Designing a nanobody against L-dopachrome isomerase

The target is L-dopachrome isomerase from Pyrus ussuriensis x Pyrus communis: MPTFNLFTDVPVDGVVASDILKDATKAVSKIIGKPESYVMILLNRTLPIASACTEEPAVYAELISIGSIGPGVNEKLSSTIAEVLETKLSIDSSRSYIKFYDVERSFFGFNGSTF

The starting nanobody, numbered sequentially along its chain, is: DVQLVESGGGLVQAGGSLRVSCAASGRIFDIARMGWFRQAPGKEREFVAAIGWILDYTYYADSVKGRFTISRDSAKNTVYLQMNSLKPEDTAVYYCAAQDFRNSRGAGNEELYSYWGQGTQVTVSS

Predicted complex (target, then binder):
Amino acid sequence: MPTFNLFTDVPVDGVVASDILKDATKAVSKIIGKPESYVMILLNRTLPIASACTEEPAVYAELISIGSIGPGVNEKLSSTIAEVLETKLSIDSSRSYIKFYDVERSFFGFNGSTF
Amino acid sequence: DVQLVESGGGLVQAGGSLRVSCAASGRIFDIARMGWFRQAPGKEREFVAAIGWILDYTYYADSVKGRFTISRDSAKNTVYLQMNSLKPEDTAVYYCAAQDFRNSRGAGNEELYSYWGQGTQVTVSS
């Protein structure tokens, strides 16, 4: 149910992409406190991005969760994901943005129904 | 509200090994990274190594890469610095330090570390 949608202009090869998916899943699971089996990570790579009037490496991301997020948790998520992106993709954290969405169960569809 | 306690310092001959430890207590869930800084007499305190608290990403100063290994035991909330191939220039007081998530940019930037231990002396004789 936690869904993390990443968008970057960095061309990311399959091995590095797999590493990011693994580490992001682990980070979201540990910080939000839900099993890894409940986590979905999407990595959209090699997209044109302009930020601060440059096309230097950047990330925009969205984290959608049914509860279990808030100011303290969001700080941990932002910090830890920035660490993953700097380590794996050499993206400066000042060019990484995450929007957090706390959604109601009825606004999240799964298995032909809602949560 | 995080307390850090170092142990394991001492005197060792050049080429020898030593392991220092740092135990964290208190609000440990606020910790983003833990690490080690060192200060030799008459010199500024410098970064040595750090390890992430959520993910085990490691960071090393160039002067210690290949010789020092940072690790942690999450069950004991403890970070270890294994120092091998020690040189006289490694002689310093080694401080354990922690960043919280509010100030977690730059693993090597000492101004972003909010919690500090009292330090442990490491002396490497020729």

All structures and changes in binding described here are computed predictions, and none has been checked by experiment.

1. The first variant changes arginine 33 to histidine in CDR1 and serine 104 to alanine in CDR3. Arg33 forms a salt bridge with the target's Glu83, and Ser104 hydrogen-bonds to the target's Ser79. Predicted affinity is essentially unchanged, so the starting design remains the running best. His33 still reaches Glu83 through a hydrogen bond, while Ala104 only grazes Ser79, suggesting that neither original interaction is indispensable.

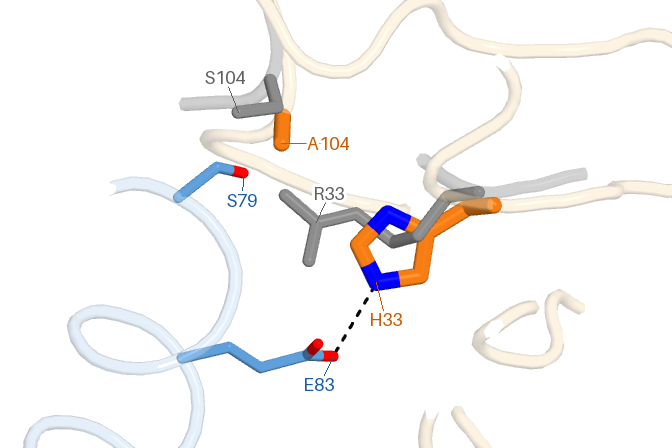
Arginine 33 to histidine and serine 104 to alanine near the target's Ser79 and Glu83, with old side chains in gray, new ones in orange and target residues in blue. Here and below, any dashes link polar atoms that lie close in one sampled model; the text counts only contacts that most of the models share.

2. The edit is tyrosine 57 to glycine in CDR2. Tyr57 hydrogen-bonds to the target's Asp23 and lies against Asp23, Glu83, Val84 and Thr87, spanning two helical stretches. Computed binding goes down, and the edit is dropped. Gly57 makes no lasting contact. The binder's Ile54 and Leu55 also leave the target's Thr80, and its Tyr59 loses a hydrogen bond to Glu83. Phe29 and Ile54 find new contacts elsewhere, but these apparently cannot replace a ring that both covers surface and steadies its neighbors.

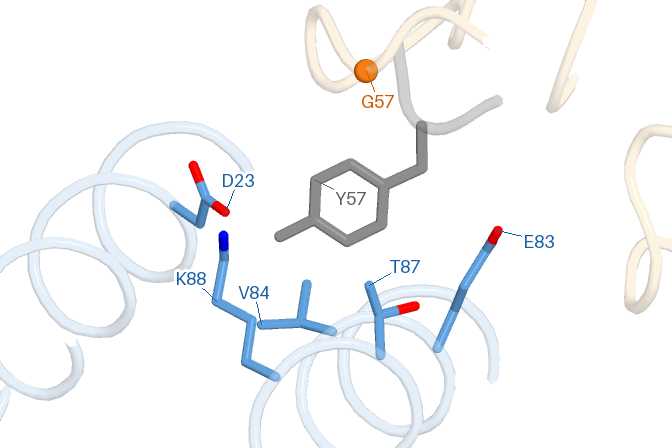
Tyrosine 57 to glycine, with the target's Asp23, Glu83, Val84, Thr87 and Lys88.

3. Two CDR1 edits come together, phenylalanine 29 to glutamate and alanine 32 to histidine. Phe29 hydrogen-bonds through its backbone to the target's Lys76, and Ala32 just brushes the target's Ser79. The variant ranks level with the running best and is not kept. Glu29 retains the backbone bond, which needs no particular side chain. His32 settles against Ser79 and Glu83 while the binder's Phe101 loses Ser79, so one contact may simply replace another.

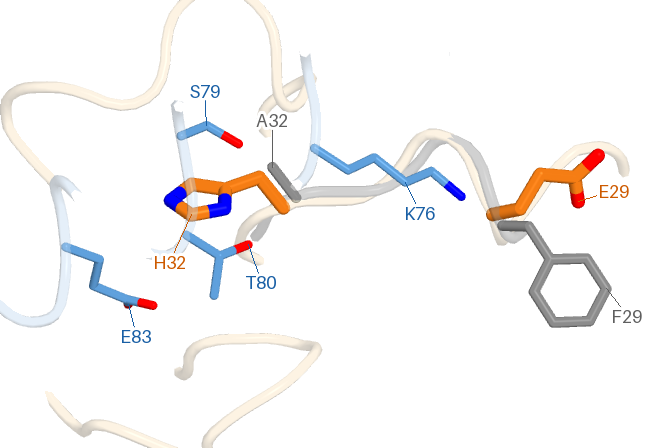
Alanine 32 to histidine and phenylalanine 29 to glutamate, with the target's Lys76, Ser79, Thr80 and Glu83.

4. This variant changes methionine 34 to valine, at a CDR1 position with no regular target contact. Computed binding holds steady, and the running best stays. Val34 is equally uninvolved with the target, and the nanobody seems to tolerate a shorter hydrophobic side chain here.

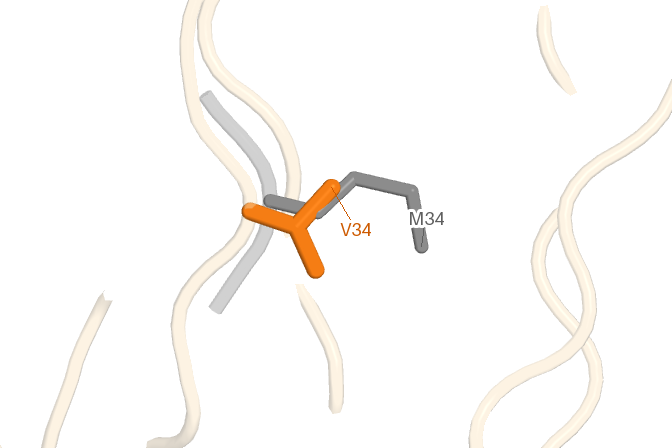
Methionine 34 to valine, with no target residue close enough to draw.

5. Arginine 33 to histidine returns, now with tyrosine 57 to glutamate. Both old residues touch the target's Glu83, Arg33 by its salt bridge and Tyr57 as part of the surface it covers. Predicted affinity falls, and neither edit is kept. His33 again hydrogen-bonds to Glu83, but Glu57 gives up the tyrosine's contacts and brings a negative charge close to that same carboxylate. The binder's Leu55 also shifts from the target's Thr80 to Asp23. Since His33 was tolerated in variant 1, lost packing and repulsion at position 57 are the likelier causes.

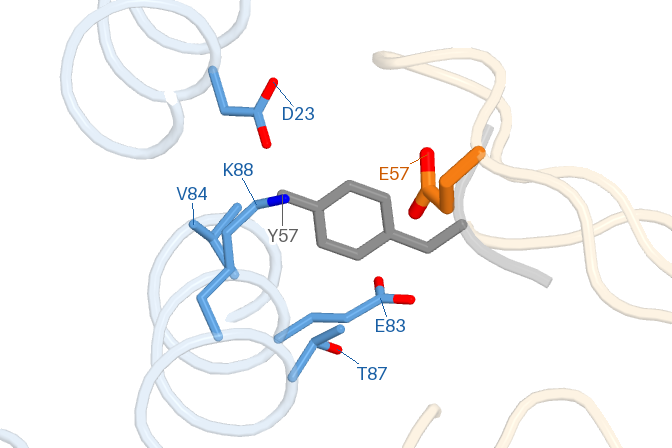
Tyrosine 57 to glutamate, with the target's Asp23, Glu83, Val84, Thr87 and Lys88.

6. The edits are leucine 55 to histidine in CDR2 and arginine 102 to lysine in CDR3. Leu55 nestles against the target's Lys26, Ala27 and Thr80, whereas Arg102 has only a glancing contact with the target's Glu75. This pair is expected to reduce affinity and is set aside. Lys102 stays marginal, but His55 turns to hydrogen-bond with the target's Glu83, and the binder's Ile54 loses its packing against Lys30 and Ile31. A new salt bridge from the binder's Asp30 to the target's Lys76 does not compensate. Disturbed hydrophobic packing in CDR2 is a plausible cause, though the edits are not separated.

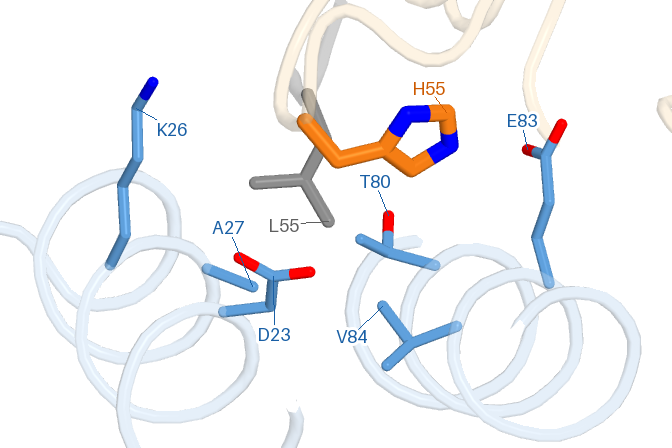
Leucine 55 to histidine, with the target's Asp23, Lys26, Ala27, Thr80, Glu83 and Val84.

7. Here the only edit is leucine 55 to tyrosine, again replacing the side chain that sits on the target's Lys26, Ala27 and Thr80. Predicted affinity decreases sharply, so the leucine stays. The complex cannot be modelled reliably, leaving no new contacts to interpret. A reasonable inference is that this spot between the helices suits a compact aliphatic group and cannot accommodate a long, rigid, polar-tipped ring.

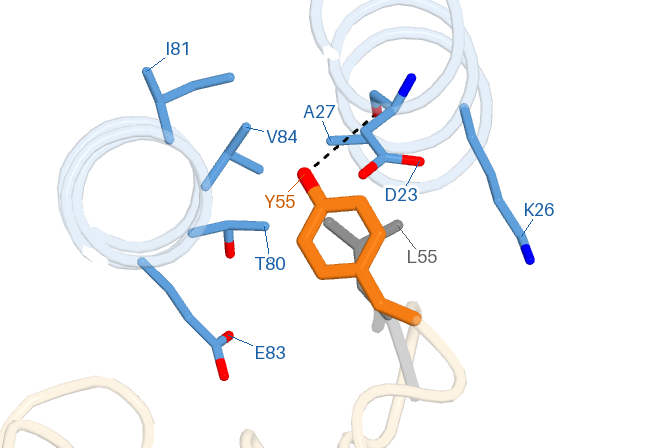
Leucine 55 to tyrosine, with the target's Asp23, Lys26, Ala27, Thr80, Ile81, Glu83 and Val84.

8. This variant combines leucine 55 to tryptophan, tyrosine 57 to glutamine and phenylalanine 101 to glutamine. The first two residues form much of CDR2's footprint, and Phe101, in CDR3, rests on the target's Lys76 and Ser79. It ranks far worse and is discarded. Again no trustworthy binding arrangement emerges. Excess bulk at 55 and loss of the ring at 57 would both fit the earlier results, but the blame cannot be divided among the three edits.

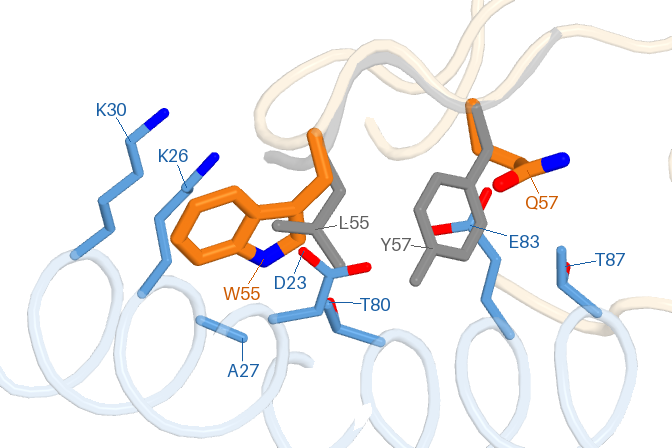
Leucine 55 to tryptophan and tyrosine 57 to glutamine, overlaid on the running best's pose, with the target's Asp23, Lys26, Ala27, Lys30, Thr80, Glu83 and Thr87.

9. The edits are leucine 55 to isoleucine and tyrosine 57 to phenylalanine. Leu55 touches the target's Lys26, Ala27 and Thr80, and Tyr57 supplies the hydrogen bond to Asp23 alongside its ring contacts. Conservative as the pair is, computed binding goes down, and the running best stands. Ile55 trades Thr80 for Asp23. Phe57 keeps Glu83, Val84 and Thr87 and reaches the target's Lys88, but without a hydroxyl it loses Asp23. The altered branching, the missing hydrogen bond or both could be responsible.

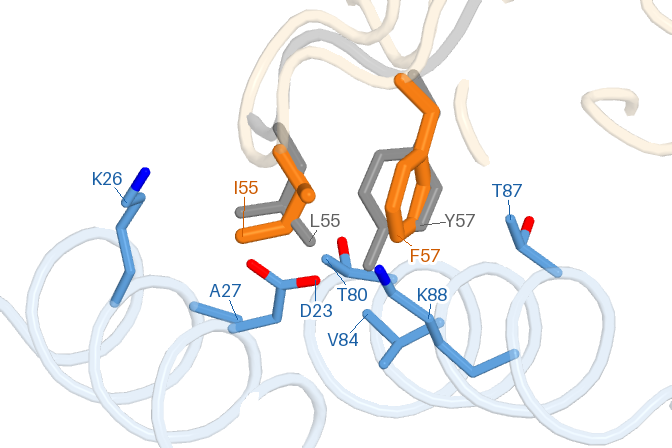
Tyrosine 57 to phenylalanine and leucine 55 to isoleucine, with the target's Asp23, Lys26, Ala27, Thr80, Val84, Thr87 and Lys88.

10. Next come phenylalanine 29 to tyrosine and phenylalanine 101 to threonine. Both old residues meet the target's Lys76, Phe29 through its backbone and Phe101 by side-chain packing that extends to Ser79. Predicted affinity scarcely moves, and the edits are not adopted. Tyr29 preserves the backbone bond, Thr101 keeps Lys76 but not Ser79, and the binder's Arg102 now leans on the target's Glu75. This side of the interface appears more forgiving than CDR2.

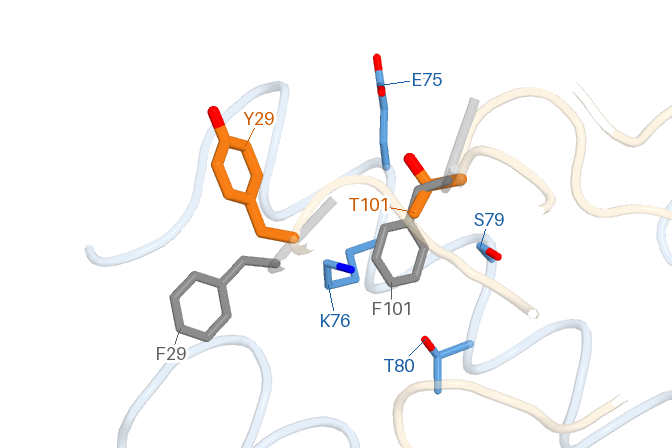
Phenylalanine 101 to threonine and phenylalanine 29 to tyrosine, with the target's Glu75, Lys76, Ser79 and Thr80.

11. This variant pairs phenylalanine 29 to aspartate with glycine 52 to serine. Phe29 has its backbone bond to the target's Lys76, while Gly52, in CDR2, makes only faint contact with the target's Glu83. Predicted affinity rises, and the variant becomes the running best. Asp29 keeps the backbone bond, Ser52 adds a hydrogen bond to Glu83, and the binder's Leu55 extends its packing to the target's Asp23. A small hydroxyl donor suits that carboxylate, and earlier variants edited at 29 made no difference, so Ser52 is the likelier contributor. Neither edit is tested alone, however, and Asp29 may benefit from the nearby lysine's charge.

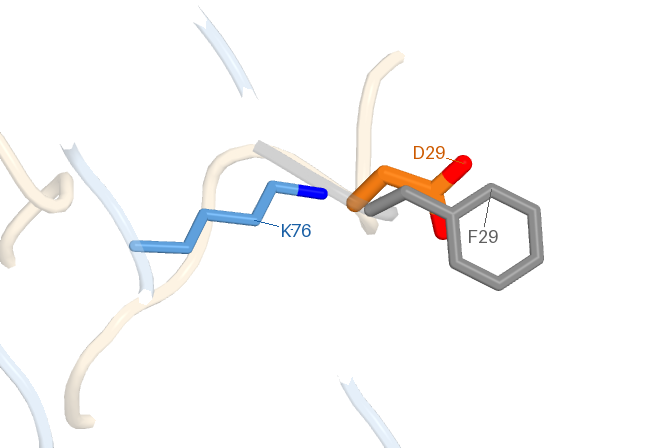
Phenylalanine 29 to aspartate, with the target's Lys76.

12. On this new background, the edit is glycine 108 to proline, at a CDR3 position that does not consistently touch the target. The ranking is about the same, so the glycine is retained. Pro108 makes no lasting contact either, and restricting the backbone here brings no evident benefit.

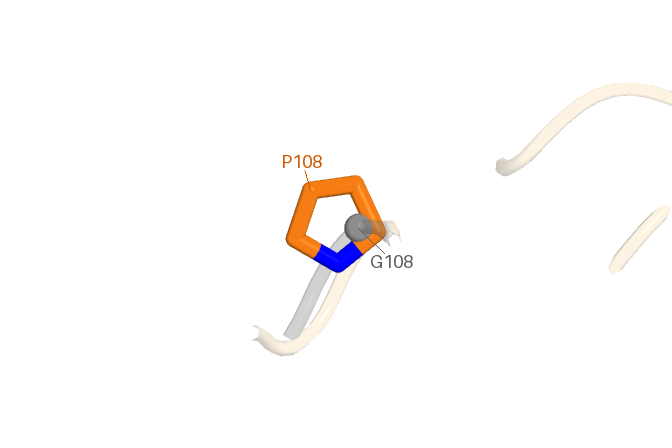
Glycine 108 to proline, with no target residue close enough to draw.

13. The edit is tyrosine 57 to histidine, at the residue that hydrogen-bonds to the target's Asp23 and covers Glu83, Val84 and Thr87. Computed binding goes down steeply, and the tyrosine stays. His57 keeps the hydrogen bond but rests only on Thr87. The binder's Leu55 slides from the target's Lys26 toward Glu83 and Val84, and its Phe101 gains a backbone bond to Ser79. The Asp23 bond alone is apparently insufficient without the broader ring's packing, although the contacts do not explain why the penalty is so large.

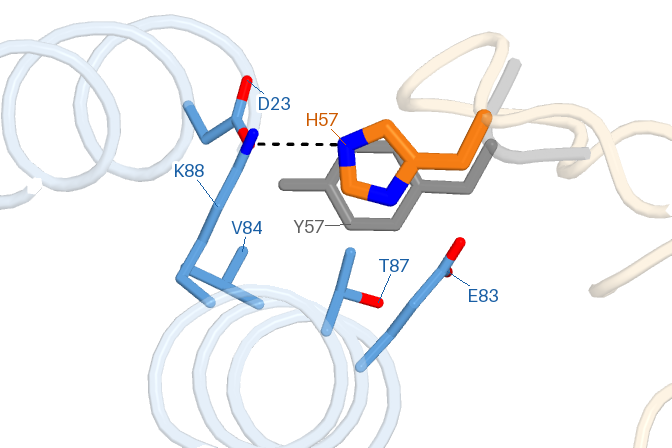
Tyrosine 57 to histidine, with the target's Asp23, Glu83, Val84, Thr87 and Lys88.

14. The edits are methionine 34 to valine, serine 104 to alanine and, also in CDR3, alanine 107 to proline. Of the old residues, only Ser104 engages the target, through its hydrogen bond to Ser79. The combination is expected to enhance affinity, and all three edits pass into the running best. Ala104 gives up that bond, and Val34 and Pro107 stay clear of the target, so contacts do not account for the gain. Proline might stiffen CDR3 in a useful shape. The other two edits appeared earlier in neutral variants, but on a different background, so the credit belongs to the set.

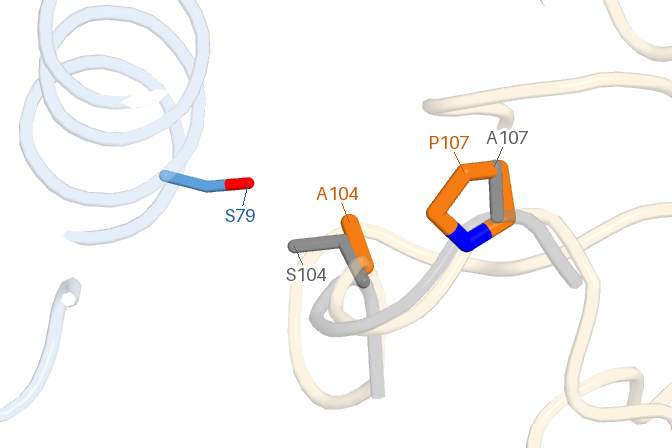
Serine 104 to alanine and alanine 107 to proline, with the target's Ser79.

15. This variant changes tryptophan 53 to leucine. Trp53 has no persistent target contact, although it adjoins Ile54 and Leu55 in CDR2. Predicted affinity increases, and the edit is kept. Leu53 does not engage the target either, so the effect is presumably indirect, perhaps because a smaller side chain lets the loop seat its contacting residues more easily.

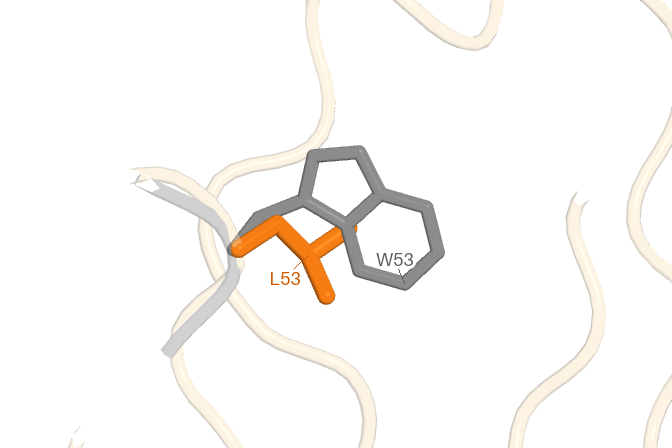
Tryptophan 53 to leucine, with no target residue close enough to draw.

The best design overall is variant 15, which carries Asp29, Val34, Ser52, Leu53, Ala104 and Pro107. It ranks far better than the start, and its interface is modelled with confidence. Its sequence is: DVQLVESGGGLVQAGGSLRVSCAASGRIDDIARVGWFRQAPGKEREFVAAISLILDYTYYADSVKGRFTISRDSAKNTVYLQMNSLKPEDTAVYYCAAQDFRNARGPGNEELYSYWGQGTQVTVSS

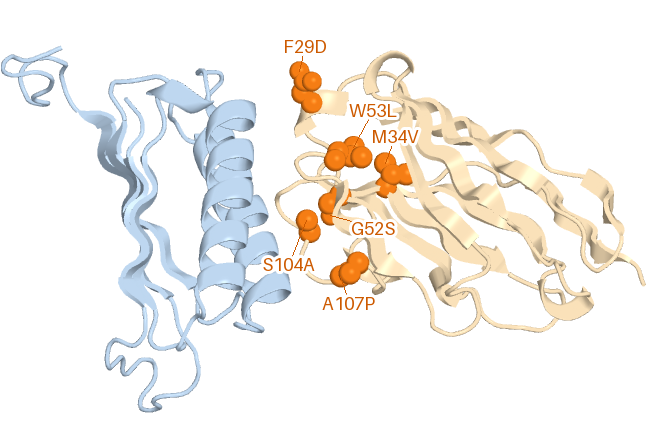
The final complex, with the target in pale blue, the binder in pale orange and side chains that differ from the start as orange spheres.

Against this target, the predictions favor a closely fitted CDR2 lying across two helices. The binder's Ile54, never varied, packs against the target's Ala27, Lys30, Ile31 and Thr80 and makes a backbone hydrogen bond to Lys30. Position 55 favors leucine, against Asp23, Lys26, Ala27 and Thr80. Position 57 favors tyrosine, which combines a hydroxyl for Asp23 with a ring broad enough for Glu83, Val84 and Thr87. The target's Glu83 is best met by donors and positive charge, supplied by the binder's Arg33, Ser52 and Tyr59.

The periphery allows more freedom. Binder position 29 holds the target's Lys76 through its backbone, position 101 accepts a smaller side chain, and the hydroxyl at 104 is dispensable. Loop residues outside the contact surface also deserve attention, with leucine favored over tryptophan at 53. The predictions argue against bulky or polar rings at 55, a smaller or acidic residue at 57, and even conservative changes to those two positions together.